Editing a nanobody against a DapH/DapD/GlmU-related protein

The target is a DapH/DapD/GlmU-related protein from the Stutzerimonas stutzeri group, possibly just one domain of it: MGRIIFFKLWPFLKALVFLFKLLPRFFLSFLWSIATVFSGPFAVLFRYLSFSAKAGRFDKNTYIGTHVILKNIGNMEVGENFSLHDFCYVDAVGGIRVGHNVSIAHGSSLISFNHTWDAVDVPIKYNPVKKAPIVIGDNVWIGCGVRIMPGVTIGERSIVAAGSVVVKDVPENTIVGGVPAKVIKAI

The starting nanobody, numbered sequentially rather than by an antibody scheme: QVQLVESGGGLVQAGGSLRLSCAASGFTVSGKSMRWYRQAPGKEREWVAAIYGSRGLTYYADSVKGRFTISRDNAKNTVYLQMNSLKPEDTAVYYCNVHVLGSGLILEDYWGQGTQVTVSA

Predicted starting complex, target first:
Amino acid sequence: MGRIIFFKLWPFLKALVFLFKLLPRFFLSFLWSIATVFSGPFAVLFRYLSFSAKAGRFDKNTYIGTHVILKNIGNMEVGENFSLHDFCYVDAVGGIRVGHNVSIAHGSSLISFNHTWDAVDVPIKYNPVKKAPIVIGDNVWIGCGVRIMPGVTIGERSIVAAGSVVVKDVPENTIVGGVPAKVIKAI
Amino acid sequence: QVQLVESGGGLVQAGGSLRLSCAASGFTVSGKSMRWYRQAPGKEREWVAAIYGSRGLTYYADSVKGRFTISRDNAKNTVYLQMNSLKPEDTAVYYCNVHVLGSGLILEDYWGQGTQVTVSA
Repeated sequence: MGRIIFFKLWPFLKALVFLFKLLPRFFLSFLWSIATVFSGPFAVLFRYLSFSAKAGRFDKNTYIGTHVILKNIGNMEVGENFSLHDFCYVDAVGGIRVGHNVSIAHGSSLISFNHTWDAVDVPIKYNPVKKAPIVIGDNVWIGCGVRIMPGVTIGERSIVAAGSVVVKDVPENTIVGGVPAKVIKAI
Repeated sequence: QVQLVESGGGLVQAGGSLRLSCAASGFTVSGKSMRWYRQAPGKEREWVAAIYGSRGLTYYADSVKGRFTISRDNAKNTVYLQMNSLKPEDTAVYYCNVHVLGSGLILEDYWGQGTQVTVSA
């Protein structure tokens, strides 16, 4: 969708988001389950409205792709010009903040919790979860197939190479990559 | 050499306020992710608040939202934690933390010595 058109329609889109917020949560989830599988400008609009109505903080010019799984996004805040592309998985149970001008390429995962393993007499899948927030700074590009683990802060103006598993903070102005991700280069 | 020095802790009655300072040297606080943690006796260190990026966006643990405010003064290279409406469960040693990219592209984790905050009932 063109950014010039989105900018001119912003007051109207804000009003539509507030109208969507008046809907019961079950109905918003129903709208989402329909909108997430369709292509075209109306589907893009509906995904934006549904996301923005459920998010803890929304902003202008957000693009949400098809087949995105969104959990607990009442704990998610996004800045301007956010893009979340097809097949991404997001669970914000531990909190997720995203700055301005962030793009997350297809098939990536943001997971703000993990299982613990300290209860040795309990299978790991039944150990308690530990929540930790994910923070993504401004002007960040997340490559496709990236896993961002709980508690990670990604510094502004950074690039995370495709296929990476990010288990530690990413400093600002860097390119990181690998499994586990490590700094490749300062930029 | 990177250093963080916390100050401003003390004894205060419940409902009172304190302002903690974290003076940084060896790097510029602007643009960095600066964090406050706390550790009560016999407990694990827990995250409290953070200020990050050049825009100075802030984020808080649920237990302190609405009562604590993190801020920074770039000219003084200092980060603050304003603590209002203090409760006895806020009693802890408070630590400032930063991650700085060192030589060899290795991310290094720096902590201050901590400052004690004690909140009496």

Every structure and outcome here is a computer prediction, not a laboratory measurement.

The first candidate changes the binder's leucine 57 to methionine, in CDR2. The starting design has no dependable pose, so Leu57 has no contacts to describe. Is the edit worth making?

Prediction: Probably, yes; a gain in binding is expected. Met57 rests against the target's loop residue Gly99, where a flexible side chain may fit better than branched leucine. This becomes the working design.

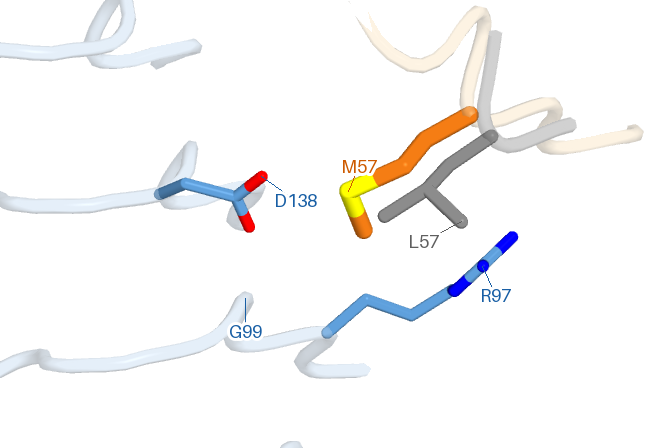
Leucine 57 to methionine near Arg97, Gly99 and Asp138, with the old side chain gray, the new one orange and the target's residues blue. Throughout, dashed lines are the polar contacts of just the one model drawn; only those that persist from model to model count as bonds in the text.

In CDR3, the binder's Leu105 lies against Val183 on a target strand. With leucine 105 to glutamate, is binding stronger or weaker?

Prediction: Weaker. Glu105 only grazes the target's Val183 and Ile184, and a charged group probably suits these nonpolar neighbours poorly. Leucine stays.

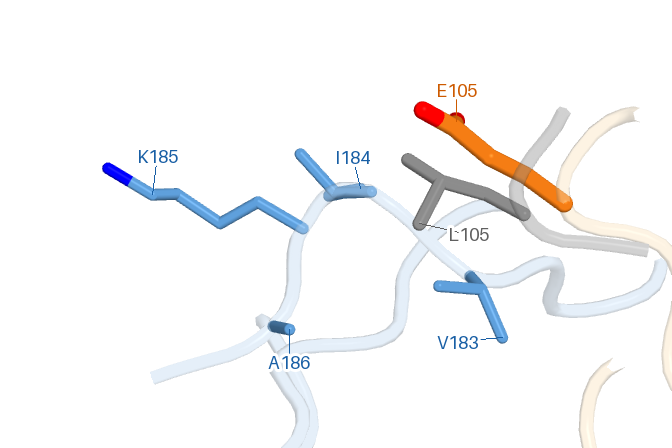
Leucine 105 to glutamate, with target residues Val183, Ile184 and Lys185.

The next candidate combines tyrosine 52 to leucine and tyrosine 59 to tryptophan in CDR2 with histidine 99 to arginine in CDR3. On the target, Tyr52 touches Val135 and Gly137, Tyr59 touches Arg97, Pro133 and Val135, and His99 hydrogen-bonds to Asp169. What does this do to affinity?

Prediction: It raises the computed affinity greatly. Leu52 meets the target's Thr153, Trp59 covers Val135 and Thr153, and Arg99 forms a salt bridge with Asp169. The binder's Met57 also reaches Arg97. Charge pairing and better packing may both contribute, but no edit can be credited alone. All three enter the working design.

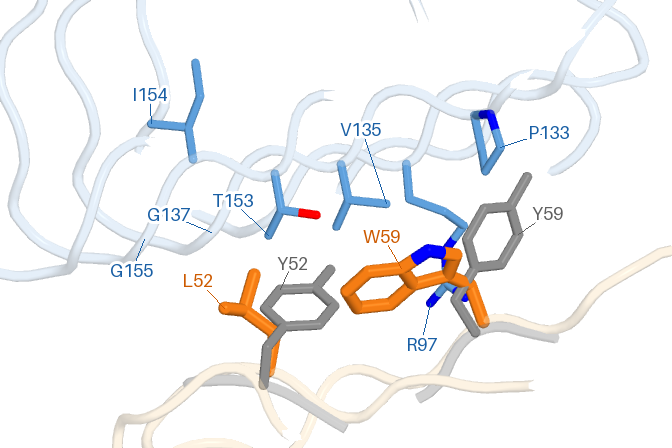
Tyrosine 59 to tryptophan and tyrosine 52 to leucine, around the target's Arg97, Val135 and Thr153.

The binder's Leu52 now sits against the target's Thr153. Does binding survive leucine 52 to isoleucine intact?

Prediction: No, it weakens. Ile52 touches both Val135 and Thr153, and Trp59 gains the target's Gly95 and Arg97, but Met57 leaves Gly99. The different side-chain shape may nudge CDR2 out of its preferred seat. Leu52 is kept.

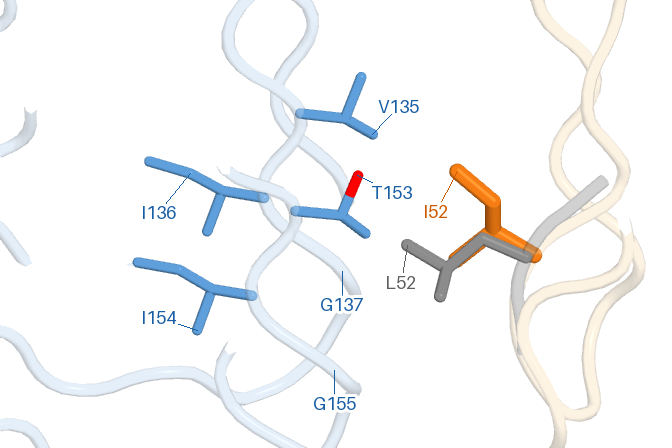
Leucine 52 to isoleucine, with target residues Val135, Gly137 and Thr153.

In CDR1, the binder's Lys32 makes a salt bridge with Glu172 in a target loop. Does lysine 32 to tyrosine hurt or help?

Prediction: It hurts badly, and the modelled complex has no reliable pose. Neutral tyrosine cannot replace the charge pair, which suggests that the bridge helps anchor the nanobody. Lysine remains.

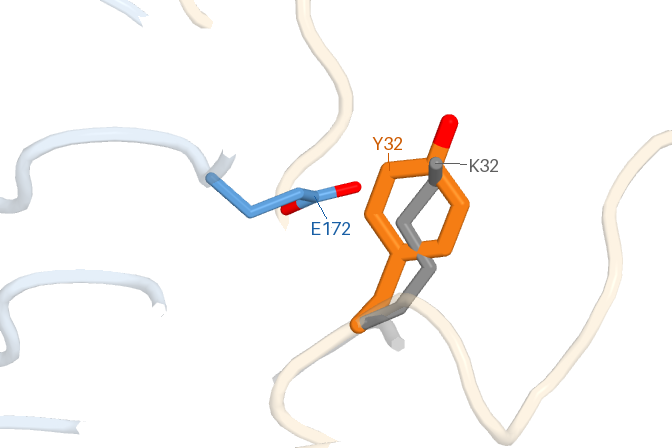
Lysine 32 to tyrosine beside the target's Glu172.

Consider serine 33 to glycine in CDR1, together with leucine 52 to isoleucine and arginine 55 to glutamine in CDR2. Ser33 brushes the target's Thr153, Leu52 packs against it, and Arg55 lies against His100 while forming a salt bridge with Asp138. Does binding drop?

Prediction: Yes, it drops steeply, leaving no trustworthy pose. Ile52 alone did less harm, so the lost arginine charge or a looser backbone at glycine may add to the damage. None of these edits is kept.

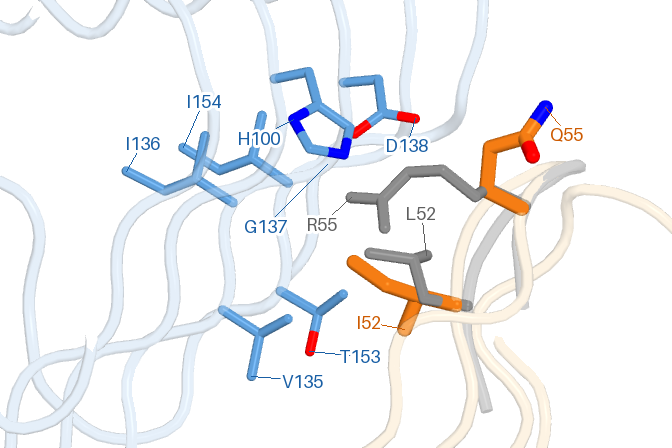
Leucine 52 to isoleucine and arginine 55 to glutamine, near the target's His100, Asp138 and Thr153.

The binder's Trp59 spans the target's Val135 and Thr153. Is tryptophan 59 to leucine worth a try?

Prediction: Probably not; binding is expected to fall sharply. Leu59 touches Arg97 and Val135 but misses Thr153, while the binder's Leu52 picks up Val135 and Met57 loses Gly99. The broad tryptophan ring seems to support packing that leucine cannot reproduce. Trp59 stays.

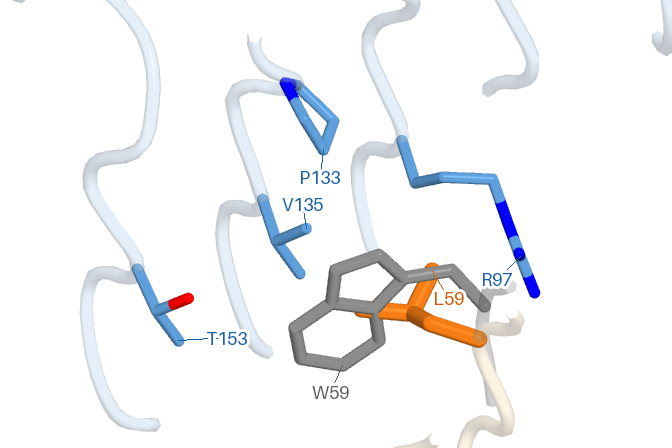
Tryptophan 59 to leucine, with target residues Arg97, Val135 and Thr153.

Another candidate joins threonine 58 to aspartate, tryptophan 59 to tyrosine and leucine 105 to phenylalanine. Thr58 in CDR2 has a backbone hydrogen bond to the target's Arg97, Trp59 contacts Val135 and Thr153, and Leu105 contacts Val183. Stronger or weaker?

Prediction: Weaker. Asp58 keeps the backbone bond and Phe105 still meets Val183, but Tyr59 holds only Val135. Losing Thr153 is a plausible cause, though the edits are not separated. The working design is unchanged.

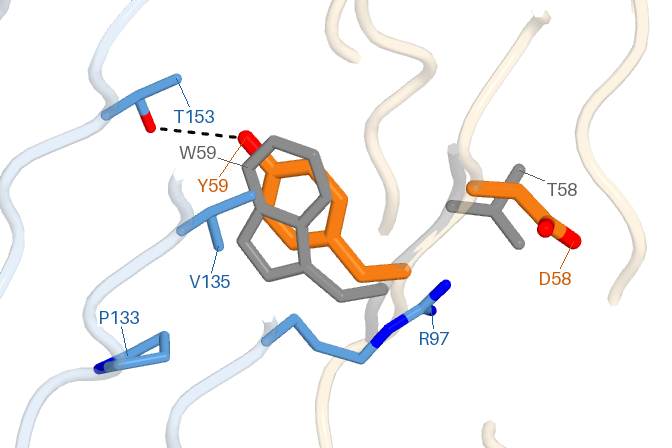
Tryptophan 59 to tyrosine and threonine 58 to aspartate, near the target's Arg97, Val135 and Thr153.

The binder's Arg55 leans on the target's His100 and pairs with Asp138. What does arginine 55 to isoleucine do to affinity?

Prediction: It reduces the expected affinity severely, and the pose becomes uncertain. Isoleucine, like glutamine earlier, has no positive charge to offer Asp138, so this salt bridge looks like another anchor. Arginine is retained.

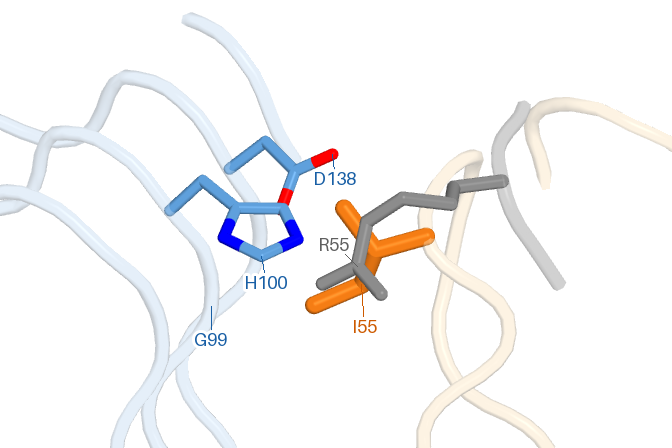
Arginine 55 to isoleucine, with target residues Gly99, His100 and Asp138.

Back at the binder's Leu52, against the target's Thr153, does binding come through leucine 52 to histidine unharmed?

Prediction: No, it weakens. His52 touches Val135 and Thr153 and hydrogen-bonds to the backbone of Ile154, while Trp59 gains the target's Ile96 and Arg97. These added contacts do not explain the loss; as with isoleucine, the shape may simply fit less well. Leucine stays.

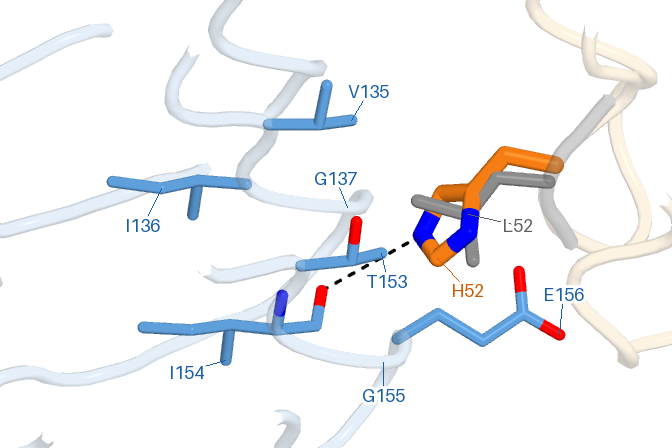
Leucine 52 to histidine, with target residues Val135, Thr153 and Ile154.

Take leucine 52 to isoleucine, serine 54 to arginine and tryptophan 59 to tyrosine, all in CDR2. Leu52 touches the target's Thr153, Ser54 hydrogen-bonds to Glu156 through both backbone and side chain, and Trp59 covers Val135 and Thr153. Does the combination hurt or help?

Prediction: It hurts modelled binding. Ile52 keeps Thr153, Arg54 retains the backbone bond and forms a salt bridge with Glu156, and Tyr59 touches Pro133 and Val135 and hydrogen-bonds to Thr153. Ile52 was unfavourable alone and may be responsible, so the value of Arg54 remains unknown. All three are set aside.

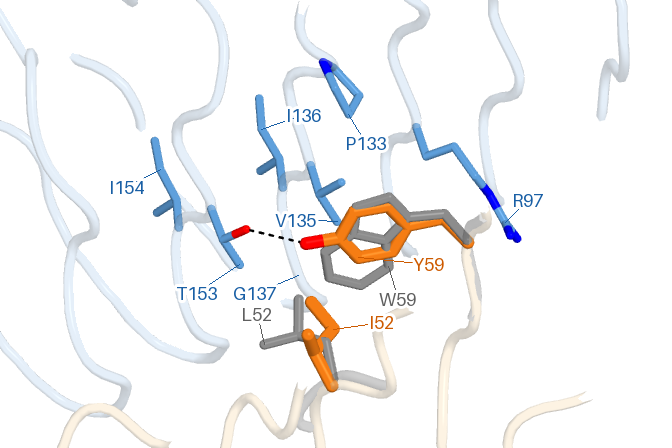
Leucine 52 to isoleucine and tryptophan 59 to tyrosine, near the target's Pro133, Val135 and Thr153.

With the binder's Trp59 still lying across the target's Val135 and Thr153, does tryptophan 59 to serine lower binding?

Prediction: Yes, it drops. Ser59 scarcely reaches Arg97 and Val135. The binder's Leu52 moves from Thr153 to Val135 and Thr58 gains a hydrogen bond to Arg97, while Arg35 loses its bond to Thr153 and Lys32 its packing against Glu172. Removing the ring seems to unsettle the wider interface, though the contacts do not explain why serine costs less than leucine. Trp59 remains.

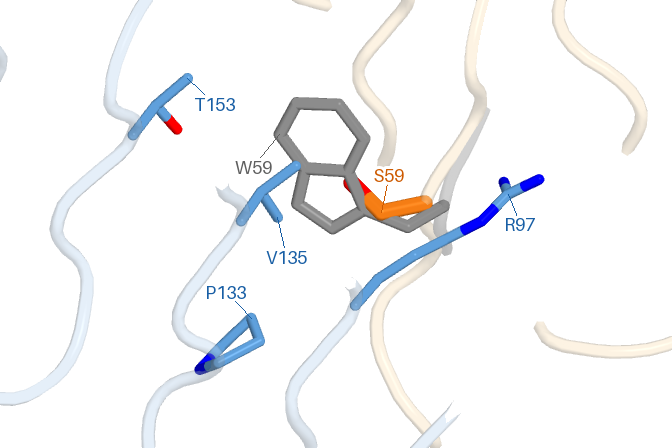
Tryptophan 59 to serine, with target residues Arg97, Val135 and Thr153.

The binder's Ser33 makes only glancing contact with the target's Thr153. Would serine 33 to alanine be worthwhile?

Prediction: Probably, yes; binding is expected to improve. Ala33 touches Thr153 just as lightly, so the contacts offer no explanation. A methyl group may suit the local packing better than a hydroxyl. Ala33 joins the working design.

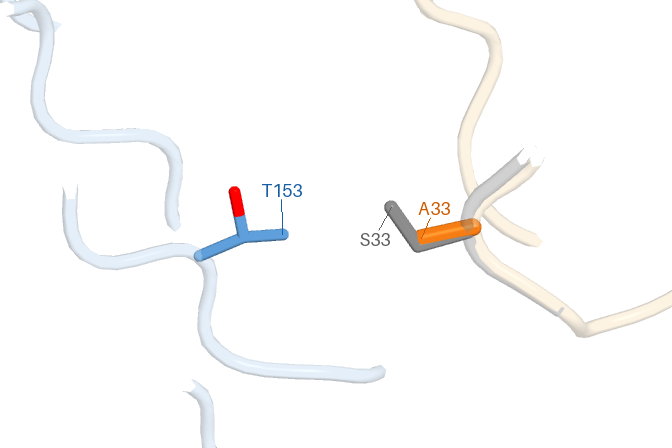
Serine 33 to alanine beside the target's Thr153.

In CDR3, the binder's Leu101 rests on the target's Val183. Does leucine 101 to isoleucine make binding stronger or weaker?

Prediction: Weaker. Ile101 contacts the loop residue Pro171 instead of Val183. Branching closer to the backbone probably steers it away from the strand. Leu101 is kept.

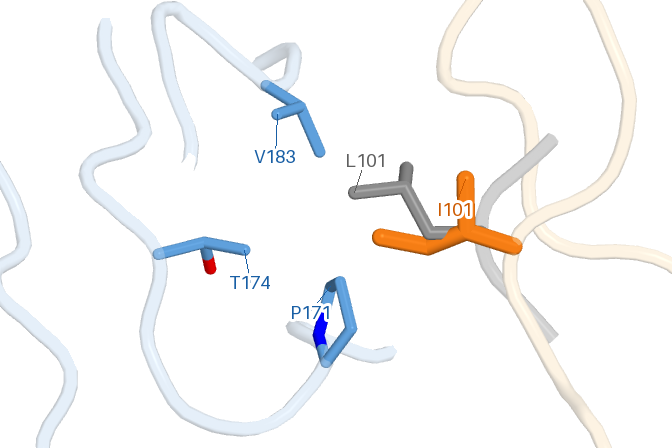
Leucine 101 to isoleucine, with target residues Pro171, Thr174 and Val183.

In the current working design, the binder's Thr58 only skims the target's Arg97. How does threonine 58 to phenylalanine affect affinity?

Prediction: It leaves the computed affinity about the same. Phe58 makes a backbone hydrogen bond to Arg97, which needs no particular side chain, and Trp59 loses a contact with the target's Pro133. The new ring appears to add little, and Thr58 stays.

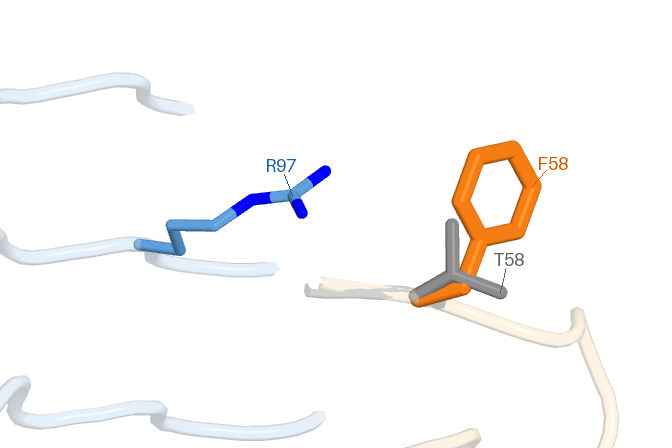
Threonine 58 to phenylalanine beside the target's Arg97.

The best design overall carries Ala33, Leu52, Met57, Trp59 and Arg99, with a confidently modelled interface and far better predicted binding than the start: QVQLVESGGGLVQAGGSLRLSCAASGFTVSGKAMRWYRQAPGKEREWVAAILGSRGMTWYADSVKGRFTISRDNAKNTVYLQMNSLKPEDTAVYYCNVRVLGSGLILEDYWGQGTQVTVSA

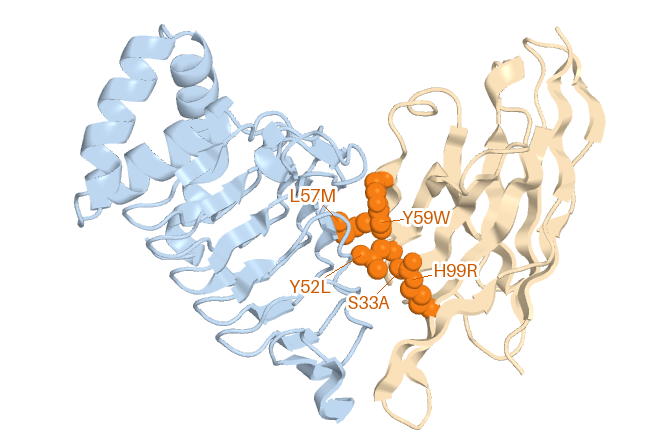
The final complex, with the target pale blue, the binder pale orange and the side chains that differ from the start as orange spheres.

What does this target want from a binder? The predictions favour positive side chains facing its acidic loop residues: Lys32 for Glu172, Arg55 for Asp138, and Arg35 and Arg99 for Asp169. The evidence is clearest for Lys32 and Arg55, where neutral replacements upset the whole pose. The binder's Ser54 adds hydrogen bonds to Glu156.

They also favour nonpolar side chains of particular shapes: a broad Trp59 over the target's Pro133, Val135 and Thr153, Leu52 against Thr153, a flexible Met57 along Arg97 and Gly99, and a small Ala33. In CDR3, Leu101 and Leu105 cover the target's Val183, while Leu107 meets Asp169 and Pro171.

They argue against removing the charge at binder position 32 or 55, shrinking Trp59, placing glutamate at 105, and using isoleucine at 52 or 101 or histidine at 52. Extra contacts alone are no guarantee of better predicted binding.